Side-chain edits in an antibody Fv designed against a bacterial YdeI/OmpD-associated protein

The target was a bacterial protein of the bacteriocin-protection, YdeI or OmpD-associated family, or possibly one domain of it.

Target sequence (residues cited without a prefix): MDSSRLKRAVNPMPEDIRQRMEAEKVFAVYRFRPAYQQNDYIGWINRAKRPETREKRIAQMIAELKTGDSYMGMDYHSKK

Starting Fv (heavy chain H: and light chain L:, each numbered sequentially): VH: QVQLQESGPGLVKPSETLSLTCTVSGYPDEDGYLWNWIRQPFGKGLEWMGYIHYEGYTKFNPSLKNRVTISRDTSKNQFSLKLSSVTAADTAVYYCARMDGFGDELYWGQGTTVTVSS VL: DIQMTQSPSSLSASVGDRVTITCRASQDIDDTLNWYQQKPGKAPKLLIYYADQLQSGVPSRFSGSGSGTDYTFTISSLQPEDIATYFCQQSFNRPLTFGGGTKLEIK

A model of the two together, with the target as the first chain:
């Protein structure tokens, strides 16, 4: 991740999320997302207080990475 | 710290287009933020009107679609609201607001009153 | 659209009283609910985010609780400077929607 454009803290990647993305074969797609998306996905997931909310957010990120046309429920057009 | 300031005419005639500008100072144009317009008629509830994403994508409240346009001028660190075909019901305080990179929290401008009257 | 039903619409209480305001969402919003204080002529001020997290600089007499569809805002001991309108806001879906507000007055 090139974080040179970020004006906010970099959120460290939890190992379980990394392993989950590798298992779902979306880690390469994740790494091509803009730096703010990579960082803010992790921040958003890590802010979940309840395990079921955290799991929903991980699943949503993975689904959005698979389709390539959304970001946290907002429209996004991936540069492939 | 970021600061948001609304500007524009305080009085608009019925059937005309309401036009407002939000000037952003401090850390403007950070990647991933959403730039919103929200209004509050006097003594009434708040209504989200829509946003423009830093990359230019927009989303509008369905209750206001076809009347709302939001645009940005990155060279001036500004984003703008146009609301067409106004009536007295559009009289309100108008706020611009930034939504943070997590999409949860609004950072509000000071607000500007717009009155729709003959 | 997610409807936010806030109650009561107004209430009057004495200094030192415990005040409780509720919001109900028309669907589960996964704790993505904020509480704001708005004084006349001023922009809303964020007090509580993620249902129960106190914003920095906000007095500890303010608190939030709840989950799913039902959320509660509490002032544990009302102070004179707490005269304001309070409202909730969900960020789970667009459009963003707000509760109708609670006008709080001191007796």
């Amino acid at each position: 991740m090139d974080s040179s454009r970020l004006k906010r803290a970099v959120n460290p990647m939890p190992e379980d999320i990394r392993q989950r993305m590798e298992a779902e074969k979306v880690f390469a797609v994740y790494r091509f997302r803009p730096a703010y998306q990579q960082n803010d996905y992790i921040g958003w997931i890590n802010r979940a207080k309840r395990p079921e909310t955290r799991e929903k957010r991980i699943a949503q990120m993975i689904a959005e990475l698979k389709t390539g046309d959304s970001y946290m429920g907002m429209d996004y057009h991936s540069k492939k | 710290q970021v600061q948001l300031q609304e500007s524009g005419p305080g009085l608009v005639k019925p059937s005309e287009t309401l036009s407002l500008t939000c000037t952003v100072s401090g850390y403007p144009d950070e990647d991933g933020y959403l730039w919103n317009w929200i209004r509050q008629p006097f003594g009434k509830g708040l209504e989200w009107m829509g946003y423009i994403h830093y990359e230019g994508y927009t989303k509008f409240n369905p209750s206001l679609k076809n009347r709302v346009t939001i645009s940005r001028d990155t060279s001036k660190n500004q984003f703008s609201l146009k609301l067409s075909s106004v009536t007295a019901a559009d009289t309100a305080v108008y706020y611009c607001a930034r939504m943070d990179g997590f999409g949860d929290e609004l950072y509000w401008g000071q607000g500007t009153t717009v009155t729709v009257s003959s | 659209d997610i409807q936010m039903t806030q109650s009561p619409s107004s209430l009057s209480a004495s200094v030192g009283d415990r005040v409780t305001i509720t919001c109900r969402a028309s669907q589960d919003i996964d704790d993505t609910l904020n509480w704001y204080q708005q004084k006349p002529g001023k922009a809303p001020k964020l007090l509580i985010y993620y249902a129960d997290q106190l914003q920095s600089g906000v007095p500890s007499r303010f608190s939030g609780s709840g989950s799913g569809t039902d959320y509660t805002f509490t002032i544990s001991s009302l102070q004179p400077e707490d005269i304001a309108t309070y409202f909730c806001q969900q960020s789970f879906n667009r459009p963003l929607t707000f509760g109708g507000g609670t006008k709080l007055e001191i007796k």

Every structure and every effect on binding described here was computed rather than measured.

The first design changed H:His53 to Tyr in CDR-H2, and predicted affinity was higher. The histidine had only grazed Tyr36, whereas the tyrosine hydrogen-bonded to it and packed against Tyr71 and Met74. The longer aromatic side chain probably filled a hydrophobic patch that histidine could not reach. This design became the current lead.

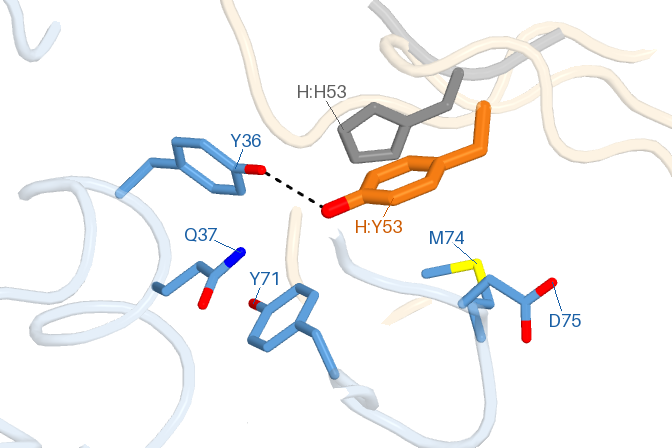
H:His53 to Tyr near Tyr36, Tyr71 and Met74, with the old side chain in gray, the new one in orange and target residues in blue. These views use one predicted model apiece and draw its polar contacts as dashes; some don't hold up in repeat predictions, and the text doesn't count them.

The next design combined H:Tyr53 to Trp with L:Asp30 to Glu and was superior by the score. Tryptophan gave up the hydrogen bond to Tyr36 but spread its larger ring across Tyr36, Tyr71, Met74 and Tyr76. In CDR-L1, glutamate kept the hydrogen bond to Thr53 and moved its salt bridge from Arg50 to Lys56. Either edit could have supplied the gain, and both were carried into the current lead.

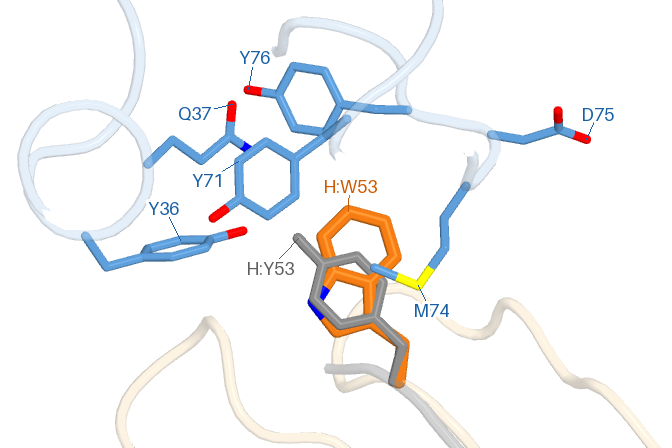
H:Tyr53 to Trp beside Tyr36, Tyr71, Met74 and Tyr76.

Changing H:Tyr57 to Glu and L:Gln53 to Phe gave a poorer predicted binder, and neither edit was kept. The tyrosine had rested on Met74 and Asp75. Glutamate made hydrogen bonds to the Asp75 backbone but brought two negative charges together, which may have outweighed them. Light-chain position 53 remained at the fringe of Lys49.

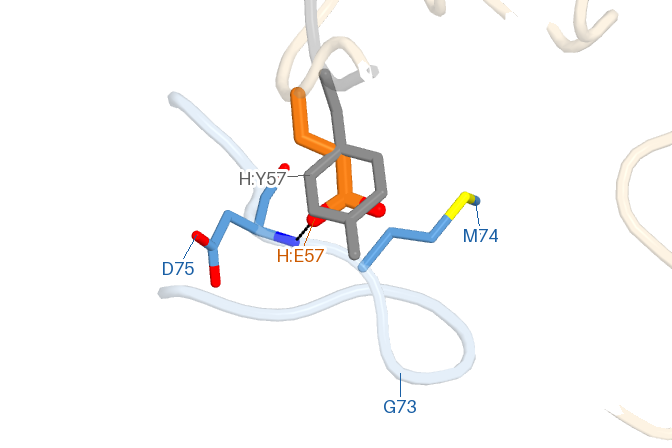
H:Tyr57 to Glu near Met74 and Asp75.

With H:Tyr57 to Phe and L:Tyr49 to His, the design was predicted to bind worse than the current lead, which stayed in place. Phenylalanine exchanged the contact with Met74 for one with His77. The framework residue L:Tyr49 had packed against Arg47, but the smaller histidine scarcely reached it, and the salt bridge from H:Glu105 to Arg47 disappeared. The cost could not be assigned to one edit.

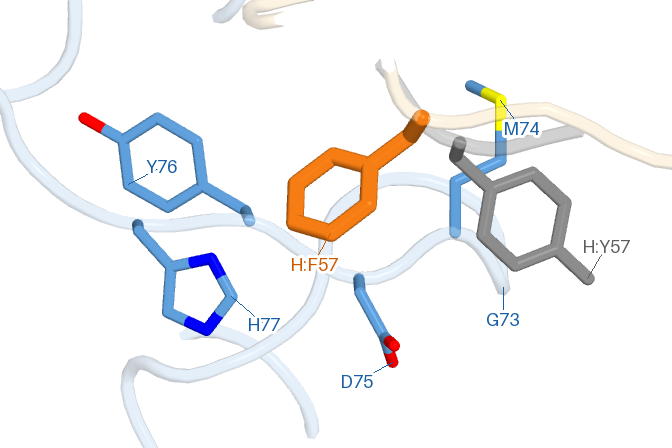
H:Tyr57 to Phe alongside Met74, Asp75 and His77.

The pairing of H:Trp53 to Tyr with H:Phe102 to Pro left predicted affinity about the same and was not adopted. Tyrosine recovered its hydrogen bond to Tyr36 but lost Tyr76. In CDR-H3, phenylalanine had lain against the helical residues Asp40, Gly43, Trp44 and Arg47, while proline settled on Tyr71, Met72 and Met74. One nonpolar contact surface may have compensated for the other.

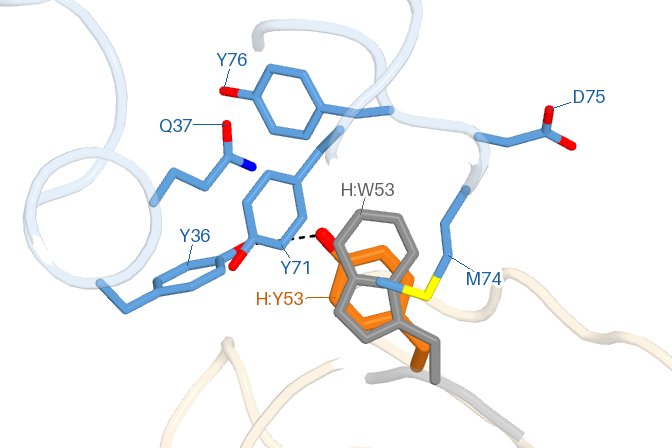
H:Trp53 to Tyr among Tyr36, Tyr71, Met74 and Tyr76.

On its own, L:Asp31 to His was computed to be neutral. Both side chains packed against Lys49, and the aspartate had formed no salt bridge there, so its charge appeared dispensable. The current lead kept aspartate.

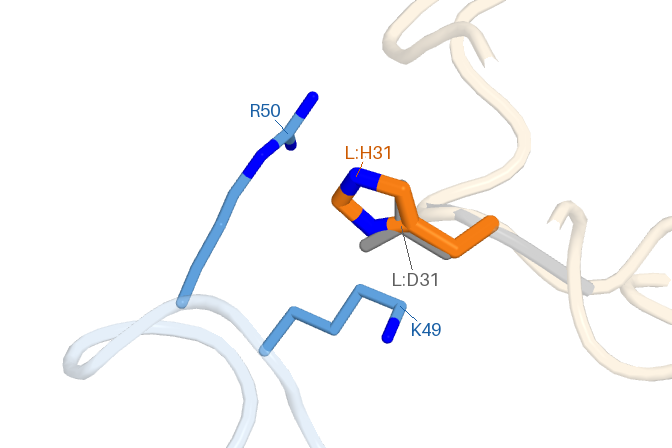
L:Asp31 to His next to Lys49 and Arg50.

A design carrying H:Gly101 to Leu and L:Glu30 to Gln was far inferior by the score and was discarded. Leucine added packing on Arg8, where glycine had only brushed Asp40. Glutamine still touched Lys56 but lost the salt bridge to it, along with the Thr53 hydrogen bond and the Arg50 contact. Neighboring aspartates switched partners, L:Asp28 to Lys56 and L:Asp31 to Arg50. Removing a charge from this basic patch was a plausible cause, although the leucine may also have contributed.

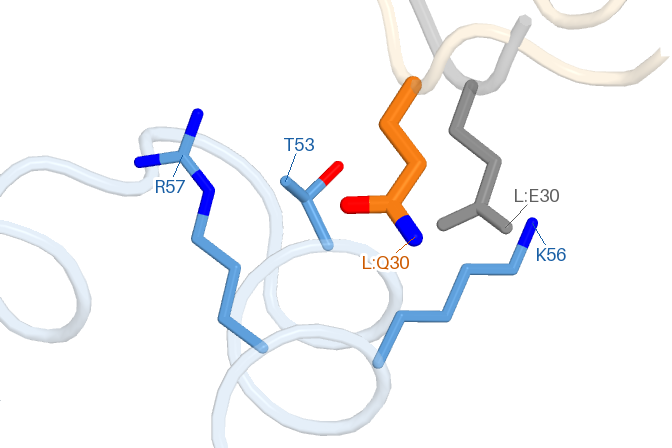
L:Glu30 to Gln near Thr53, Lys56 and Arg57, with the old binder overlaid on the new pose.

The single edit L:Tyr49 to Gln was computed to be unfavorable, so tyrosine was retained. Glutamine made no lasting contact with the target, and Arg47 also lost its packing with H:Phe102 and its salt bridge with H:Glu105. An aromatic ring offers a good surface for an arginine side chain, and this one probably helped hold Arg47 among its other partners.

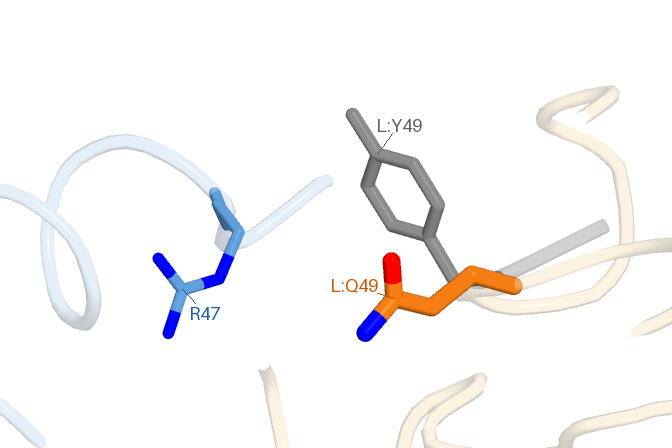
L:Tyr49 to Gln beside Arg47.

Combining H:Pro28 to Ser with H:Phe102 to Pro produced a comparable predicted binder, and the current lead was unchanged. Serine largely withdrew from Lys7, on which H:Pro28 had packed. The new proline again left the helix for Tyr71, Met72 and Met74, and the binder shifted on the target. The model thus seemed to allow another arrangement with no net advantage.

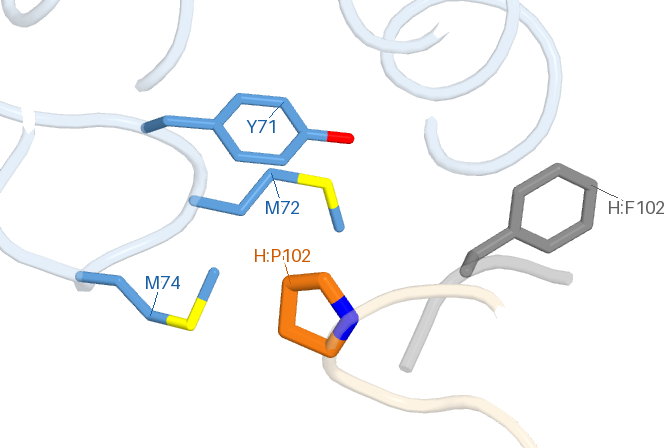
H:Phe102 to Pro near Tyr71, Met72 and Met74, with the old binder overlaid on the new pose.

The design with H:Leu34 to Val and H:Phe102 to Tyr was level by the score and was not carried forward. Valine maintained the packing on Met74, and tyrosine covered the same helical residues as phenylalanine. These conservative edits preserved their contacts, and the added hydroxyl brought no evident benefit.

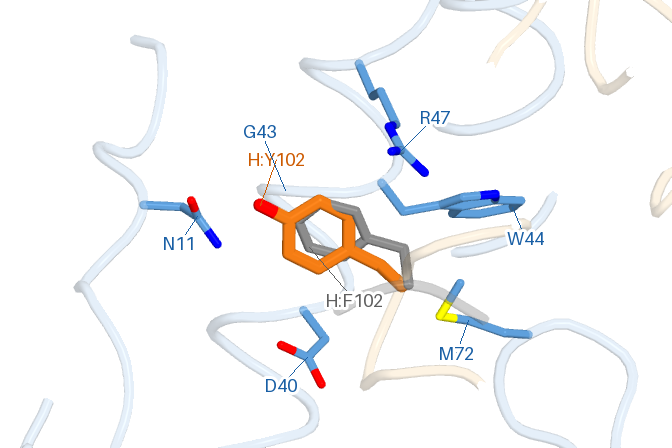
H:Phe102 to Tyr against Asp40, Gly43, Trp44 and Arg47.

Changing H:Gly32 to Arg in CDR-H1 made no appreciable difference to predicted affinity, and glycine stayed. Arginine turned glancing contacts into packing on Lys7, Arg8 and Tyr36, but placed its positive charge near Arg8. Repulsion may have canceled the value of the extra contact.

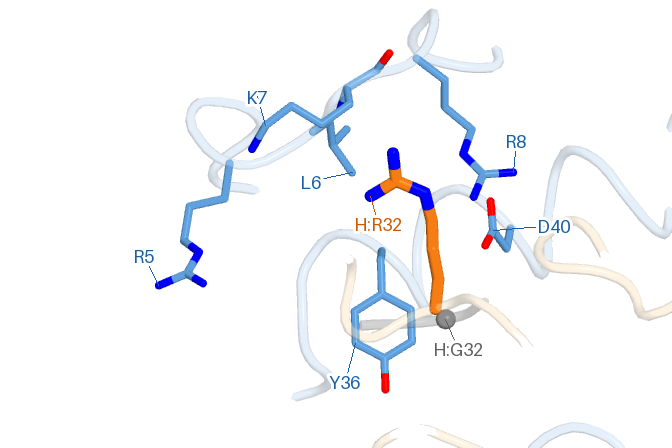
H:Gly32 to Arg near Lys7, Arg8 and Tyr36.

Predicted affinity was lower after H:Tyr51 to Arg and L:Thr32 to Asn, and both were dropped. Arginine packed on Met74, which the tyrosine had only skimmed, while light-chain position 32 stayed marginal to Arg57. These contacts did not explain the decline.

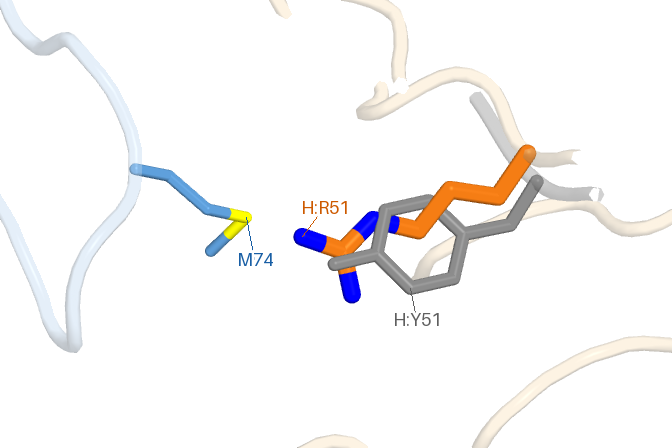
H:Tyr51 to Arg beside Met74.

The edits H:Phe102 to Gly and L:Asp28 to Glu were together computed to be unfavorable and were not kept. The light-chain salt bridge to Arg50 survived. Glycine, however, replaced all the packing on the helix with a backbone hydrogen bond to Arg47, and H:Asp104 lost its salt bridge to that arginine. Unlike proline, glycine found no other surface to cover, which made it the likelier cause.

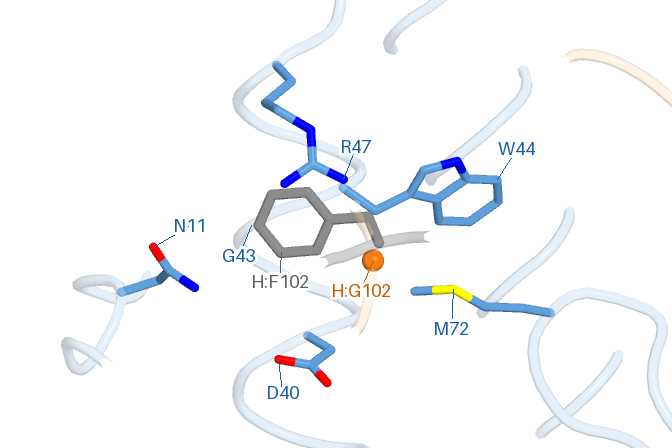
H:Phe102 to Gly facing Asp40, Gly43, Trp44 and Arg47.

Changing L:Glu30 to Asn and L:Tyr49 to Val gave a much poorer predicted binder, leaving the current lead as it was. Asparagine packed on Thr53 and Lys56, but offered Lys56 only a hydrogen bond in place of a salt bridge. Valine lost hold of Arg47, as did H:Glu105. The design probably suffered from weakening two basic sites at once, though the share of each was unknown.

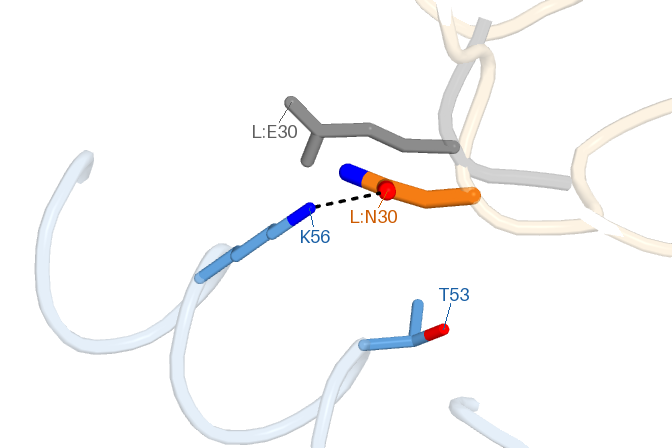
L:Glu30 to Asn near Thr53 and Lys56, with the old binder overlaid on the new pose.

A design with H:Asp31 to Tyr and L:Thr32 to Leu was predicted to bind far worse and was set aside. Tyrosine left Tyr36 for Leu6 and made a backbone hydrogen bond to Arg8. Leucine remained peripheral to Arg57, yet L:Tyr50 lost its contacts with Arg57 and Ala48, and L:Tyr49 lost Arg47. Added bulk at either site may have unseated the light chain.

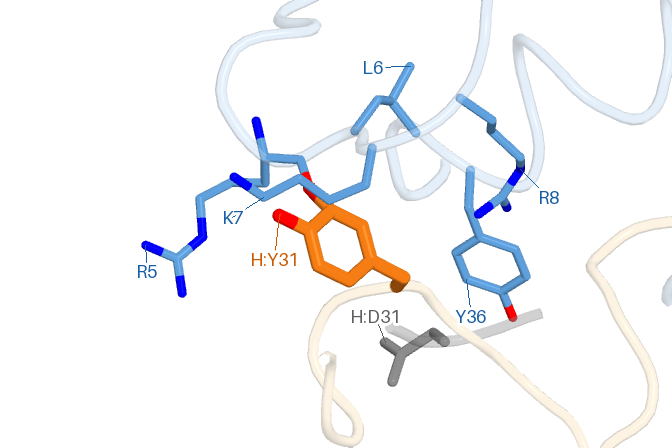
H:Asp31 to Tyr near Leu6, Arg8 and Tyr36.

The charge reversal H:Glu105 to Arg left the design equivalent by the score and was not adopted. The salt bridge to Arg47 vanished and H:Phe102 lost much of its packing, while CDR-H2 gained contacts with Tyr76 and His77 that may have compensated. Loss of this salt bridge was therefore unlikely to explain the earlier declines by itself.

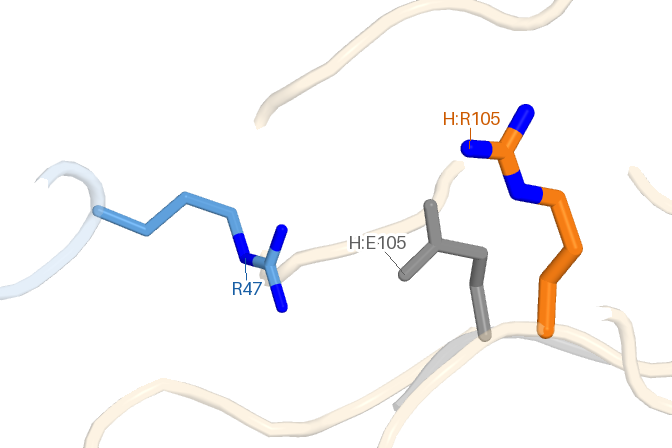
H:Glu105 to Arg beside Arg47.

With H:Tyr54 to Leu and H:Gly101 to Glu, the design was predicted to bind better and became the current lead. Leucine packed on Tyr76, where the tyrosine had made no stable contact. Glutamate packed on Arg8 and Asp40, and nearby positive charge may have offset its repulsion from the aspartate. H:Asp100 also gained a salt bridge to Arg47, and H:Tyr57 reached Tyr76 and the His77 backbone. Neither edit was tested alone.

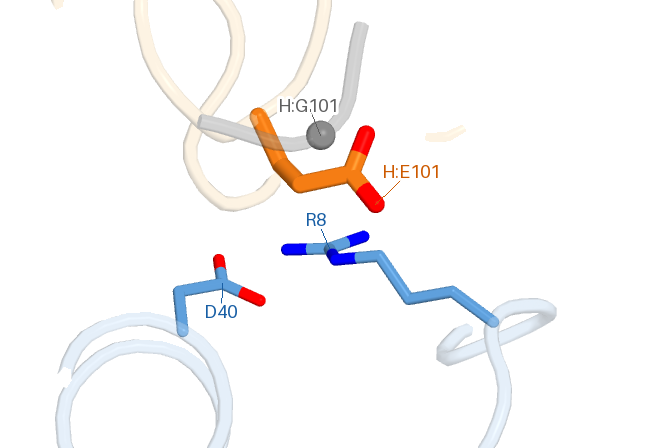
H:Gly101 to Glu near Arg8 and Asp40.

Changing H:Asp31 to Gln was computed to be neutral, and aspartate was kept. Glutamine preserved the packing on Tyr36 and the backbone hydrogen bond to Arg8, suggesting that charge mattered little here. Several CDR-H2 contacts, including that of H:Leu54 with Tyr76, lapsed without a net penalty.

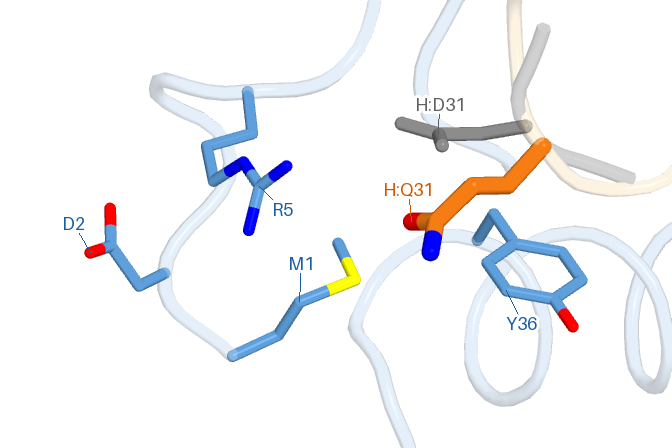
H:Asp31 to Gln near Arg5 and Tyr36.

The best design overall carried H:His53 to Trp, H:Tyr54 to Leu, H:Gly101 to Glu and L:Asp30 to Glu. It was predicted to bind far better than the starting Fv, with a confidently modelled interface.

Final sequence: VH: QVQLQESGPGLVKPSETLSLTCTVSGYPDEDGYLWNWIRQPFGKGLEWMGYIWLEGYTKFNPSLKNRVTISRDTSKNQFSLKLSSVTAADTAVYYCARMDEFGDELYWGQGTTVTVSS VL: DIQMTQSPSSLSASVGDRVTITCRASQDIEDTLNWYQQKPGKAPKLLIYYADQLQSGVPSRFSGSGSGTDYTFTISSLQPEDIATYFCQQSFNRPLTFGGGTKLEIK

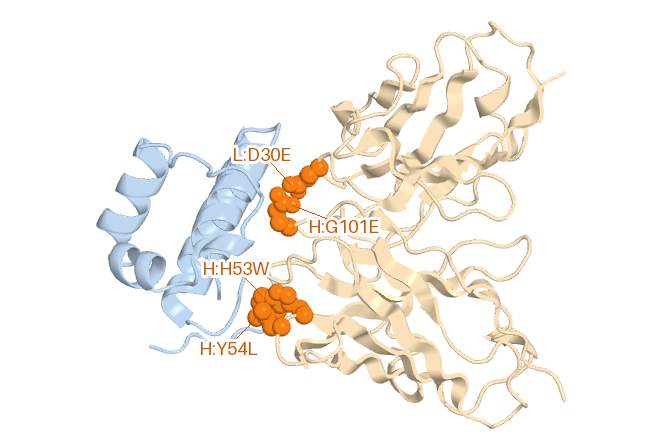
The final complex, with the target in pale blue, the binder in pale orange and side chains that differ from the start as orange spheres.

For this target, the predictions favored nonpolar packing on the Tyr71 to Tyr76 loop and acidic residues facing the basic surface around Arg47, Lys49, Arg50 and Lys56. The clearest preferences, each supported by a single edit, were a large aromatic residue at H:53 and tyrosine at L:49 against Arg47. At H:102, phenylalanine or tyrosine suited the helix, and proline was tolerated through different contacts. Evidence from paired edits also favored glutamate at L:30, tyrosine at H:57, and leucine at H:54 together with glutamate at H:101.

The predictions argued against replacing L:Tyr49 with smaller residues and, less directly, against neutral amides at L:30, glycine at H:102, an acid at H:57 beside Asp75, and combined bulk at H:31 and L:32. Extra contacts were not enough in themselves, particularly when they brought like charges together.